The binder covers a patch of a thioredoxin family protein where aromatic side chains, exposed on loops and the start of a helix, lie among charged residues, many of them lysines. It is a 65-residue minibinder with three helices.

Target sequence: MKKSFLITLIIIGGIVTAYAQDAAPKIYNPAADAKADVKAAVSKAEKEGKHVMLQIGGNWCGWCLRFNKMVTEDKQLDSTLNANYVIYHLNYSKENKNEAVLAGLGYPQRFGFPVFVILDGKGNRLHTQNSAYLEQDKSYSKEKVMEFFKQWSPKALDPKSYTGK

Starting binder sequence: LEEEIDEFMRYNIPDEYTKKEKKELKEYLMEKLKGGGASSPKMKQLTDQFYFLMLERQDEEEKQQ

The predicted pose of the binder on its target:
């Protein structure tokens, strides 16, 4: 009968947790060390037999957010994307422009946002995709996005796919 | 024109923009599109240009500290 004492402490802990959760995670993180994160993504892609897809943009960019929503909520796009790529959301914003990292990627921001850079598992830049080619009306074409995912996959660039003799 | 810009901004300009920044962006779009040619791709291009201008102004202010 002296145990009702413990319930009061849990309420205090819950309040602190609620305040910590007000800062819901965003798709892009301006505080991230993008150089280190790209290096880690390349290493993971090599181990998993995948390429890296750098999705370059920011939380300010409605078209970037719409692209991410489409490809994560559509089962076919999500499955194809994650089977072939390690995905990294590379931030470009007023808080952090990641200028040195983007210079090393060949200035992909010149295309506007979002822009996609494909690396192989050794960090070689294979492709830079202007998202305008993926647009249809006021959004993205699922067909064009799926074609883009398949065209830069490891299998699509593997000579064995073309030398089947 | 203004109705097209308001619709574009409602669907494409996230709350990462402050109220003041949204007002400035709308003024920028109104000025750039007053001669016609308002389209979703053009407004997206102009929005990116506006964002680059904001970054440039921020850099100038930081250099003067």
């Amino acid at each position: 009968m002296k145990k009702s004492f413990l319930i009061t402490l849990i309420i205090i802990g819950g309040i602190v947790t609620a305040y910590a959760q007000d800062a819901a995670p965003k798709i892009y993180n301006p505080a991230a060390d993008a150089k280190a994160d790209v290096k880690a993504a390349v290493s993971k892609a090599e181990k998993e037999g995948k390429h890296v897809m750098l999705q370059i943009g920011g939380n300010w960019c409605g078209w970037c957010l719409r692209f991410n929503k489409m490809v994560t909520e559509d089962k076919q796009l999500d499955s194809t994307l994650n089977a072939n790529y390690v995905i990294y959301h590379l931030n470009y914003s007023k808080e952090n422009k990641n200028e040195a990292v983007l210079a090393g990627l060949g200035y992909p921001q010149r295309f506007g946002f979002p822009v996609f850079v494909i690396l192989d598992g050794k960090g070689n830049r294979l492709h830079t995709q202007n998202s305008a080619y993926l647009e249809q009306d006021k959004s993205y074409s699922k067909e064009k996005v799926m074609e883009f995912f398949k065209q830069w996959s490891p299998k699509a660039l593997d000579p064995k796919s073309y030398t089947g003799k | 024109l203004e109705e097209e810009i308001d619709e574009f901004m409602r669907y494409n300009i996230p709350d990462e923009y402050t109220k003041k920044e949204k007002k400035e962006l709308k003024e920028y779009l109104m000025e750039k599109l007053k001669g016609g040619g308002a389209s979703s791709p053009k407004m997206k291009q102009l929005t990116d240009q506006f964002y680059f201008l904001m970054l440039e102004r921020q850099d100038e202010e930081e250099k003067q500290q």

The target's aromatic residues here are W60, W63, Y92 and F113, and its lysines are K26, K94, K97 and K138. The binder's first helix meets target R66 and K138, the following loop lies over W60, the second helix reaches K94, and the third runs from W63 past F113 to K97.

All structures and binding effects described here are computed, with none measured. Each variant is compared with its parent, the best design up to that point.

## Variant 1: E16A

E16A, compared with the parent, is predicted to roughly preserve affinity for the target. In the binder's loop, E16 forms a salt bridge with target K26 and rests against N59 and W60, but it also lies near the like-charged target E95. Alanine keeps the packing, and binder Y11 gains contact with target R66 and K138. Losing an attraction and a repulsion together may even out. The parent stays.

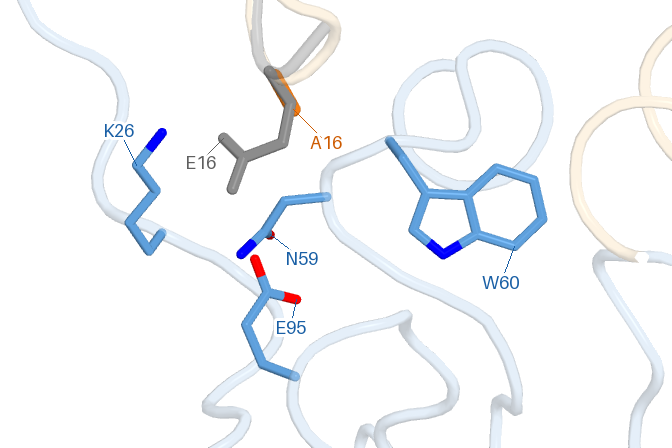
E16A beside target K26, N59, W60 and E95, with the old side chain gray, the new one orange and target residues blue. Each close-up shows one of several predicted models, with close polar atoms joined by dashes; the description keeps to bonds found in a majority of the models.

## Variant 2: S40W

Introducing S40W into the binder greatly increases its predicted affinity. The small serine in helix 3 only grazes target W63 and K138, whereas tryptophan lies against K138. A broad ring can cover the hydrocarbon stem of a lysine, which probably explains the gain. This variant becomes the parent.

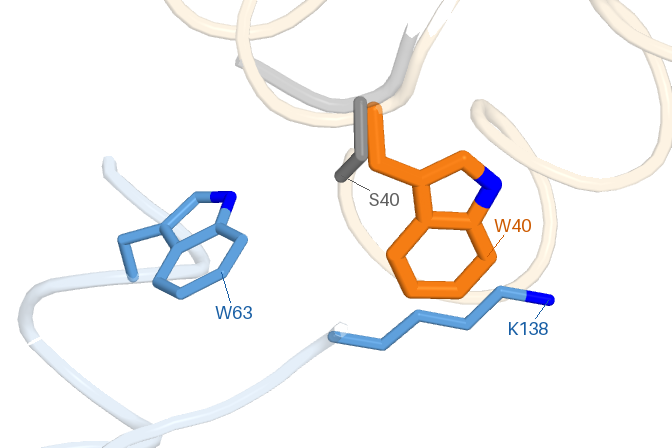
S40W with target W63 and K138.

## Variant 3: E21W

As a result of E21W, computed affinity decreases sharply. E21, in helix 2, pairs with target K94. Tryptophan removes that charge and adds bulk, but the variant cannot be placed reliably on the target, so its contacts are unknown. We keep E21.

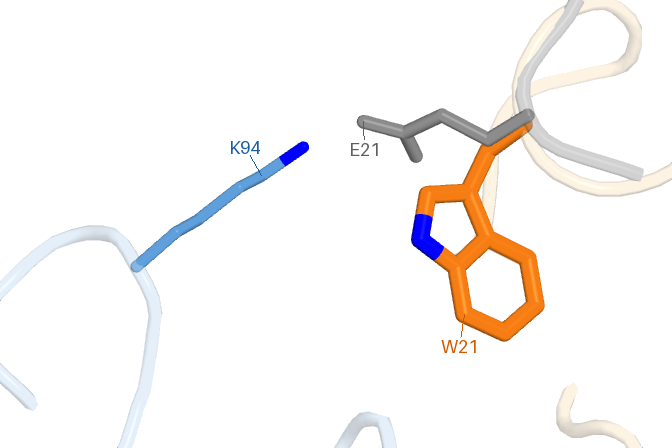
E21W, laid onto the parent's pose, with target K94.

## Variant 4: P41S

If we introduce P41S, we see tighter predicted binding. Proline at this helix 3 position hardly reaches target E135, while serine forms a hydrogen bond to it. A hydroxyl offers the carboxylate a donor that proline lacks, a likely source of the improvement. S41 is carried forward.

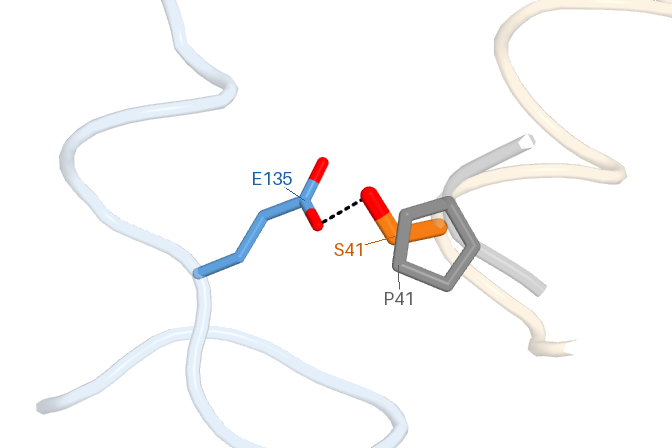
P41S with target E135.

## Variant 5: Y51E

All told, the Y51E variant is expected to bind far more weakly. From helix 3, Y51 lies against target W60, Y92 and S93 and hydrogen-bonds to the backbone of K94. No dependable bound arrangement emerges with glutamate, which presumably makes a poor replacement for a ring among aromatic neighbours. Y51 stays.

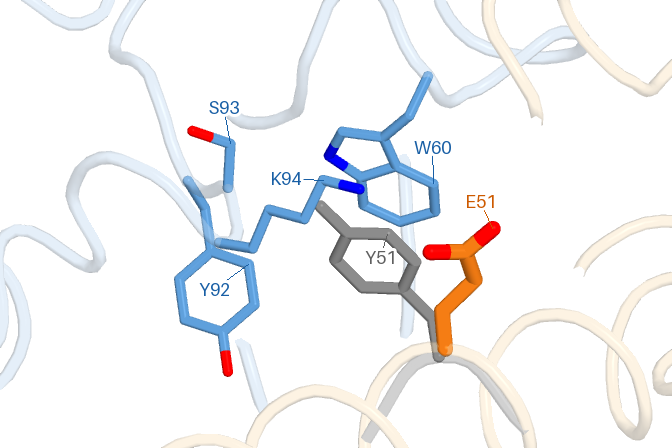
Y51E, laid onto the parent's pose, with target W60, Y92, S93 and K94.

## Variant 6: K44E

If K44E is made, binding is predicted to be much poorer. K44 in helix 3 packs against target W63, hydrogen-bonds to the F113 backbone and forms a salt bridge with E135. The variant's placement is uncertain, but glutamate cannot donate that hydrogen bond and would probably repel E135. The parent keeps K44.

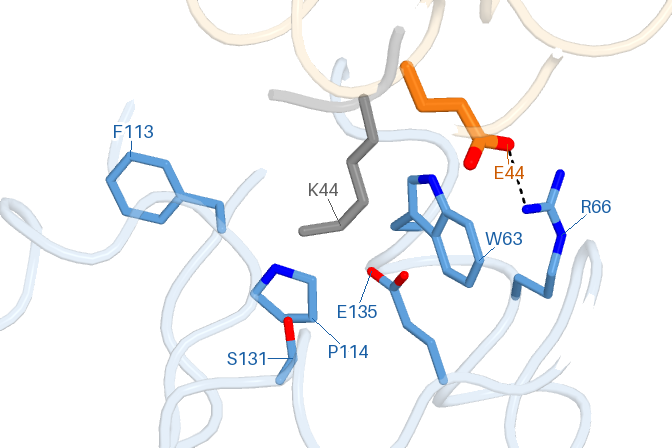
K44E with target W63, R66, F113, P114, S131 and E135.

## Variant 7: E21Q/Q58E

E21Q/Q58E, compared with the parent, is predicted to reduce affinity greatly. Binder Q21 loses the salt bridge to target K94 and finds no stable partner. In helix 3, E58 gives up a hydrogen bond to the K94 backbone and instead packs and pairs with that lysine. A salt bridge moved elsewhere is apparently no equivalent, though we cannot separate the two effects. Neither substitution is kept.

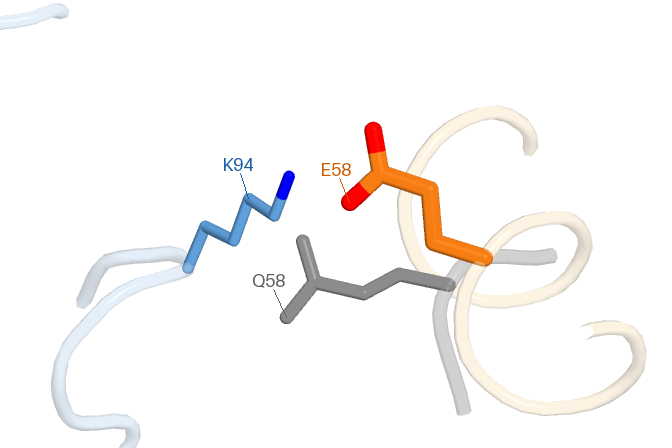
Q58E with target K94.

## Variant 8: E16S/L55A

Introducing E16S/L55A greatly decreases modelled affinity. S16 loses the bridge to target K26 and most contact with N59 and W60. In helix 3, L55 spans target Y92, S93, K94 and K97, while alanine reaches only K94. Some packing appears elsewhere, but binder K44 loses its bridge to target E135, and binder Q58 its backbone hydrogen bond. Since E16A is tolerated, the shortened leucine is the likelier cause, although it is not tested alone. The parent stays.

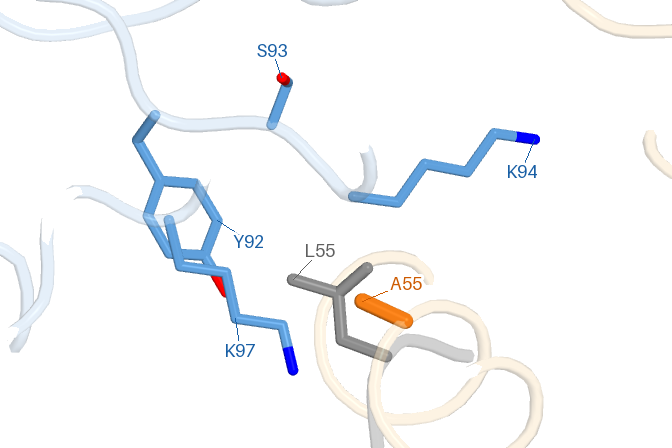
L55A with target Y92, S93, K94 and K97.

## Variant 9: E21D

As a result of E21D, predicted affinity decreases. Aspartate retains the negative charge but makes no lasting contact with the target. It is one methylene shorter than glutamate, which suggests that pairing with target K94 takes reach as well as charge. E21 remains.

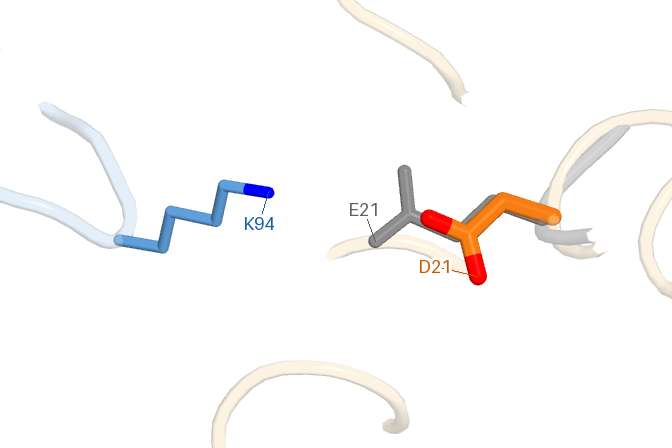
E21D with target K94.

## Variant 10: K44M

If we introduce K44M, we can expect much looser binding. Methionine resembles the stem of lysine but lacks the charged amine that engages target E135 and the F113 backbone. With no trustworthy model of this complex, we can only infer that a nonpolar chain is insufficient here. The substitution is dropped.

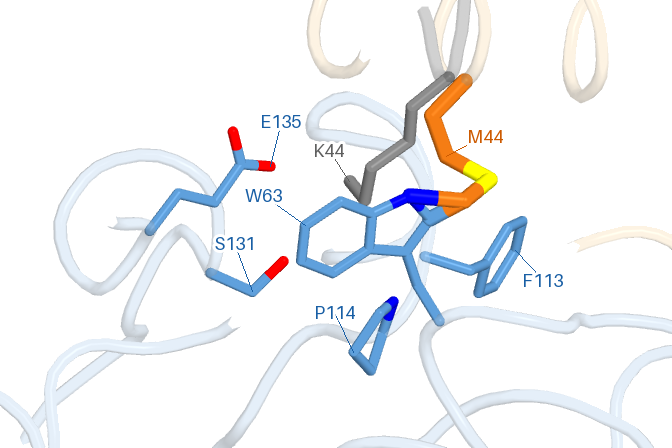
K44M with target W63, F113, P114, S131 and E135.

## Variant 11: E16R

All told, the E16R variant is predicted to bind far more weakly. Arginine replaces the acidic partner of target K26, and the binder settles into no clear position. Because alanine is tolerated, the missing salt bridge alone is an unlikely explanation. A bulky positive group near K26 is more plausible. We keep E16.

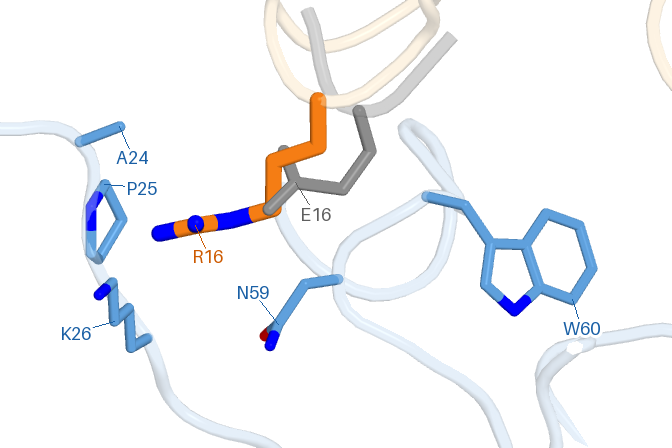
E16R with target A24, P25, K26, N59 and W60.

## Variant 12: K44Q

If K44Q is made, computed binding is much poorer. Glutamine still packs against target W63 and adds a hydrogen bond to it, but the links to F113 and E135 disappear. Glutamate, methionine and glutamine all lack a positive charge, pointing to that as an important feature of K44, which stays.

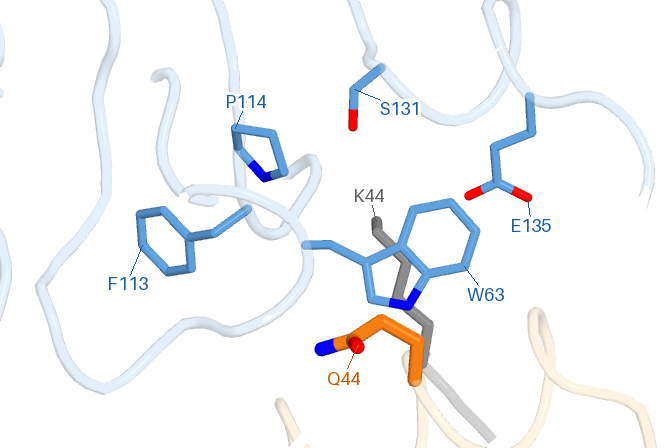
K44Q with target W63, F113, P114, S131 and E135.

## Variant 13: F52W/Q58E

F52W/Q58E, compared with the parent, is predicted to reduce affinity steeply. F52 in helix 3 touches target Y92, Q109 and F113, whereas tryptophan retains only F113. E58 loses the hydrogen bond to the target K94 backbone and merely brushes that residue. The larger ring may fit poorly, but Q58E also occurs in another unfavorable pair, so either could be responsible. Neither is kept.

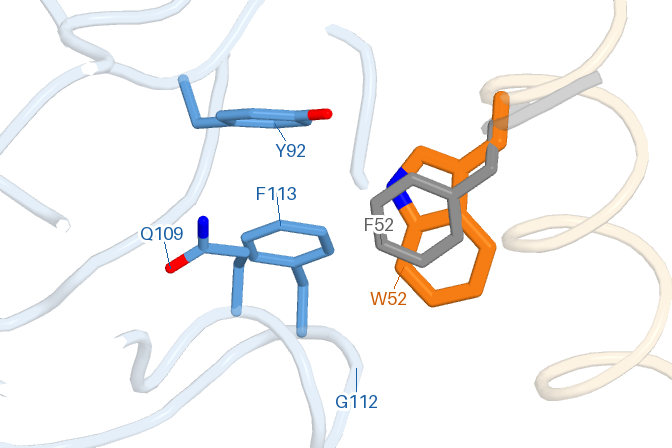
F52W with target Y92, Q109, G112 and F113.

## Variant 14: Y17F

Introducing Y17F into the binder increases its predicted affinity. Both rings rest on target W60 from the binder's loop, so the contacts do not explain the gain. Possibly phenylalanine avoids the cost of partly burying a hydroxyl. F17 joins the parent.

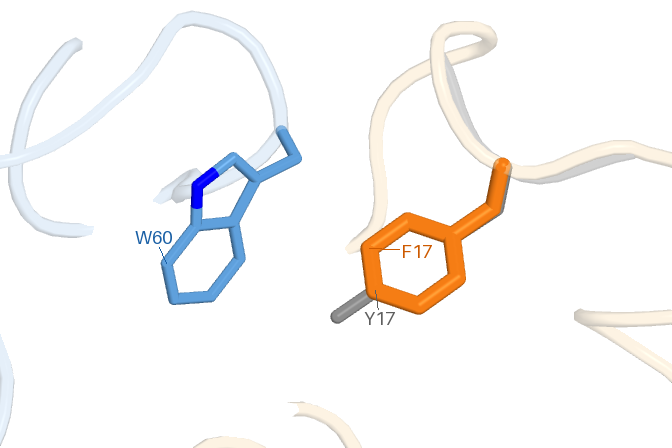
Y17F with target W60.

## Variant 15: Y51F

As a result of Y51F, modelled affinity decreases. Phenylalanine keeps the packing against target W60, Y92 and S93, and both it and binder M54 now touch K94. However, the hydrogen bond to the K94 backbone is gone. Unlike the hydroxyl at binder position 17, this one has a partner on the target and appears to contribute. Y51 is retained.

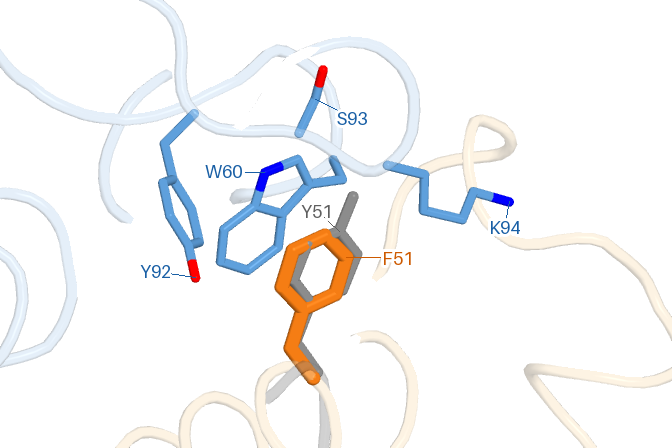
Y51F with target W60, Y92, S93 and K94.

## Variant 16: F52I

If we introduce F52I, predicted binding is about steady. Isoleucine contacts target Y92 and F113 as phenylalanine does, suggesting that nonpolar packing here needs no ring. Elsewhere, binder Y11 gains a backbone hydrogen bond to target R66, while binder Q58 loses its bond to K94. The parent keeps F52.

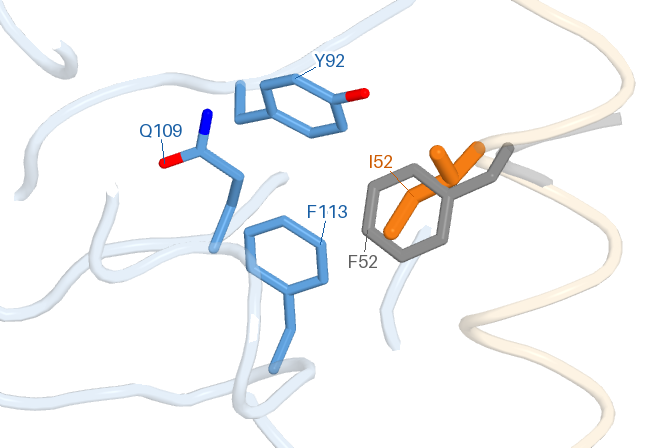
F52I with target Y92, Q109 and F113.

## Variant 17: F8Y/D48N

All told, the F8Y/D48N variant is predicted to bind more strongly. In helix 1, F8 scarcely meets target W63, whereas tyrosine hydrogen-bonds to it. In helix 3, N48 keeps the contact with target G112 and the hydrogen bond to the F113 backbone, and adds packing against F113.

Nearby, binder K44 switches its hydrogen bond from target F113 to S131, and binder P14 gains contact with G62. Binder N12 and Q58 lose hydrogen bonds to target W63 and K94, respectively. Either substitution or both could supply the gain, and both are kept.

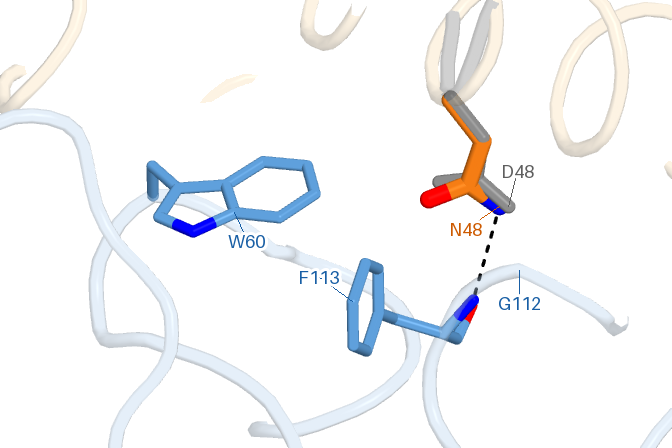
D48N with target W60, G112 and F113.

## The resulting design

The best design overall carries F8Y/Y17F/S40W/P41S/D48N and is predicted to bind far better than the starting binder, with a confidently modelled interface.

Final binder sequence: LEEEIDEYMRYNIPDEFTKKEKKELKEYLMEKLKGGGASWSKMKQLTNQFYFLMLERQDEEEKQQ

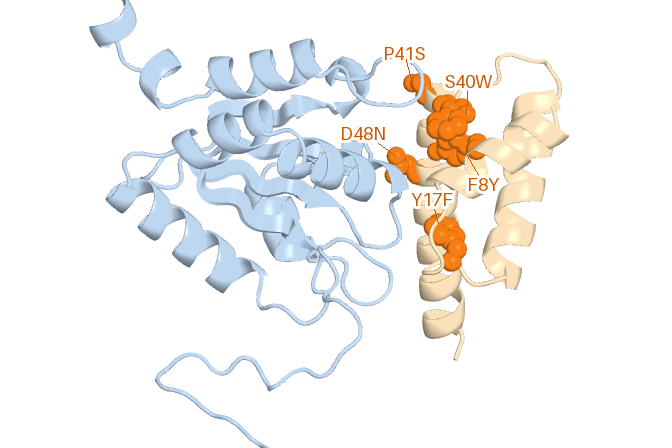
The whole final complex, with the target pale blue, the binder pale orange and side chains that differ from the start as orange spheres.

## What this target wants from a binder

The predictions favor an interface carried largely by helix 3. Tryptophan at binder position 40 covers target K138 and, in the final complex, W63. Serine at 41 and lysine at 44 both engage target E135. Tyrosine at 51 supplies a ring for target W60 and Y92 and a hydroxyl for the K94 backbone. Position 52 accepts phenylalanine or isoleucine, and 55 probably benefits from the nonpolar reach of leucine.

Elsewhere on the binder, they favor glutamate at 21, long enough to pair with target K94, and phenylalanine at 17 against W60. Tyrosine at 8 and asparagine at 48 are supported only as a pair.

The predictions argue against removing the positive charge at 44, shortening or replacing the acid at 21, and taking the ring or hydroxyl from 51. Position 16 can give up its charge for alanine, but arginine there, beside target K26, is best avoided.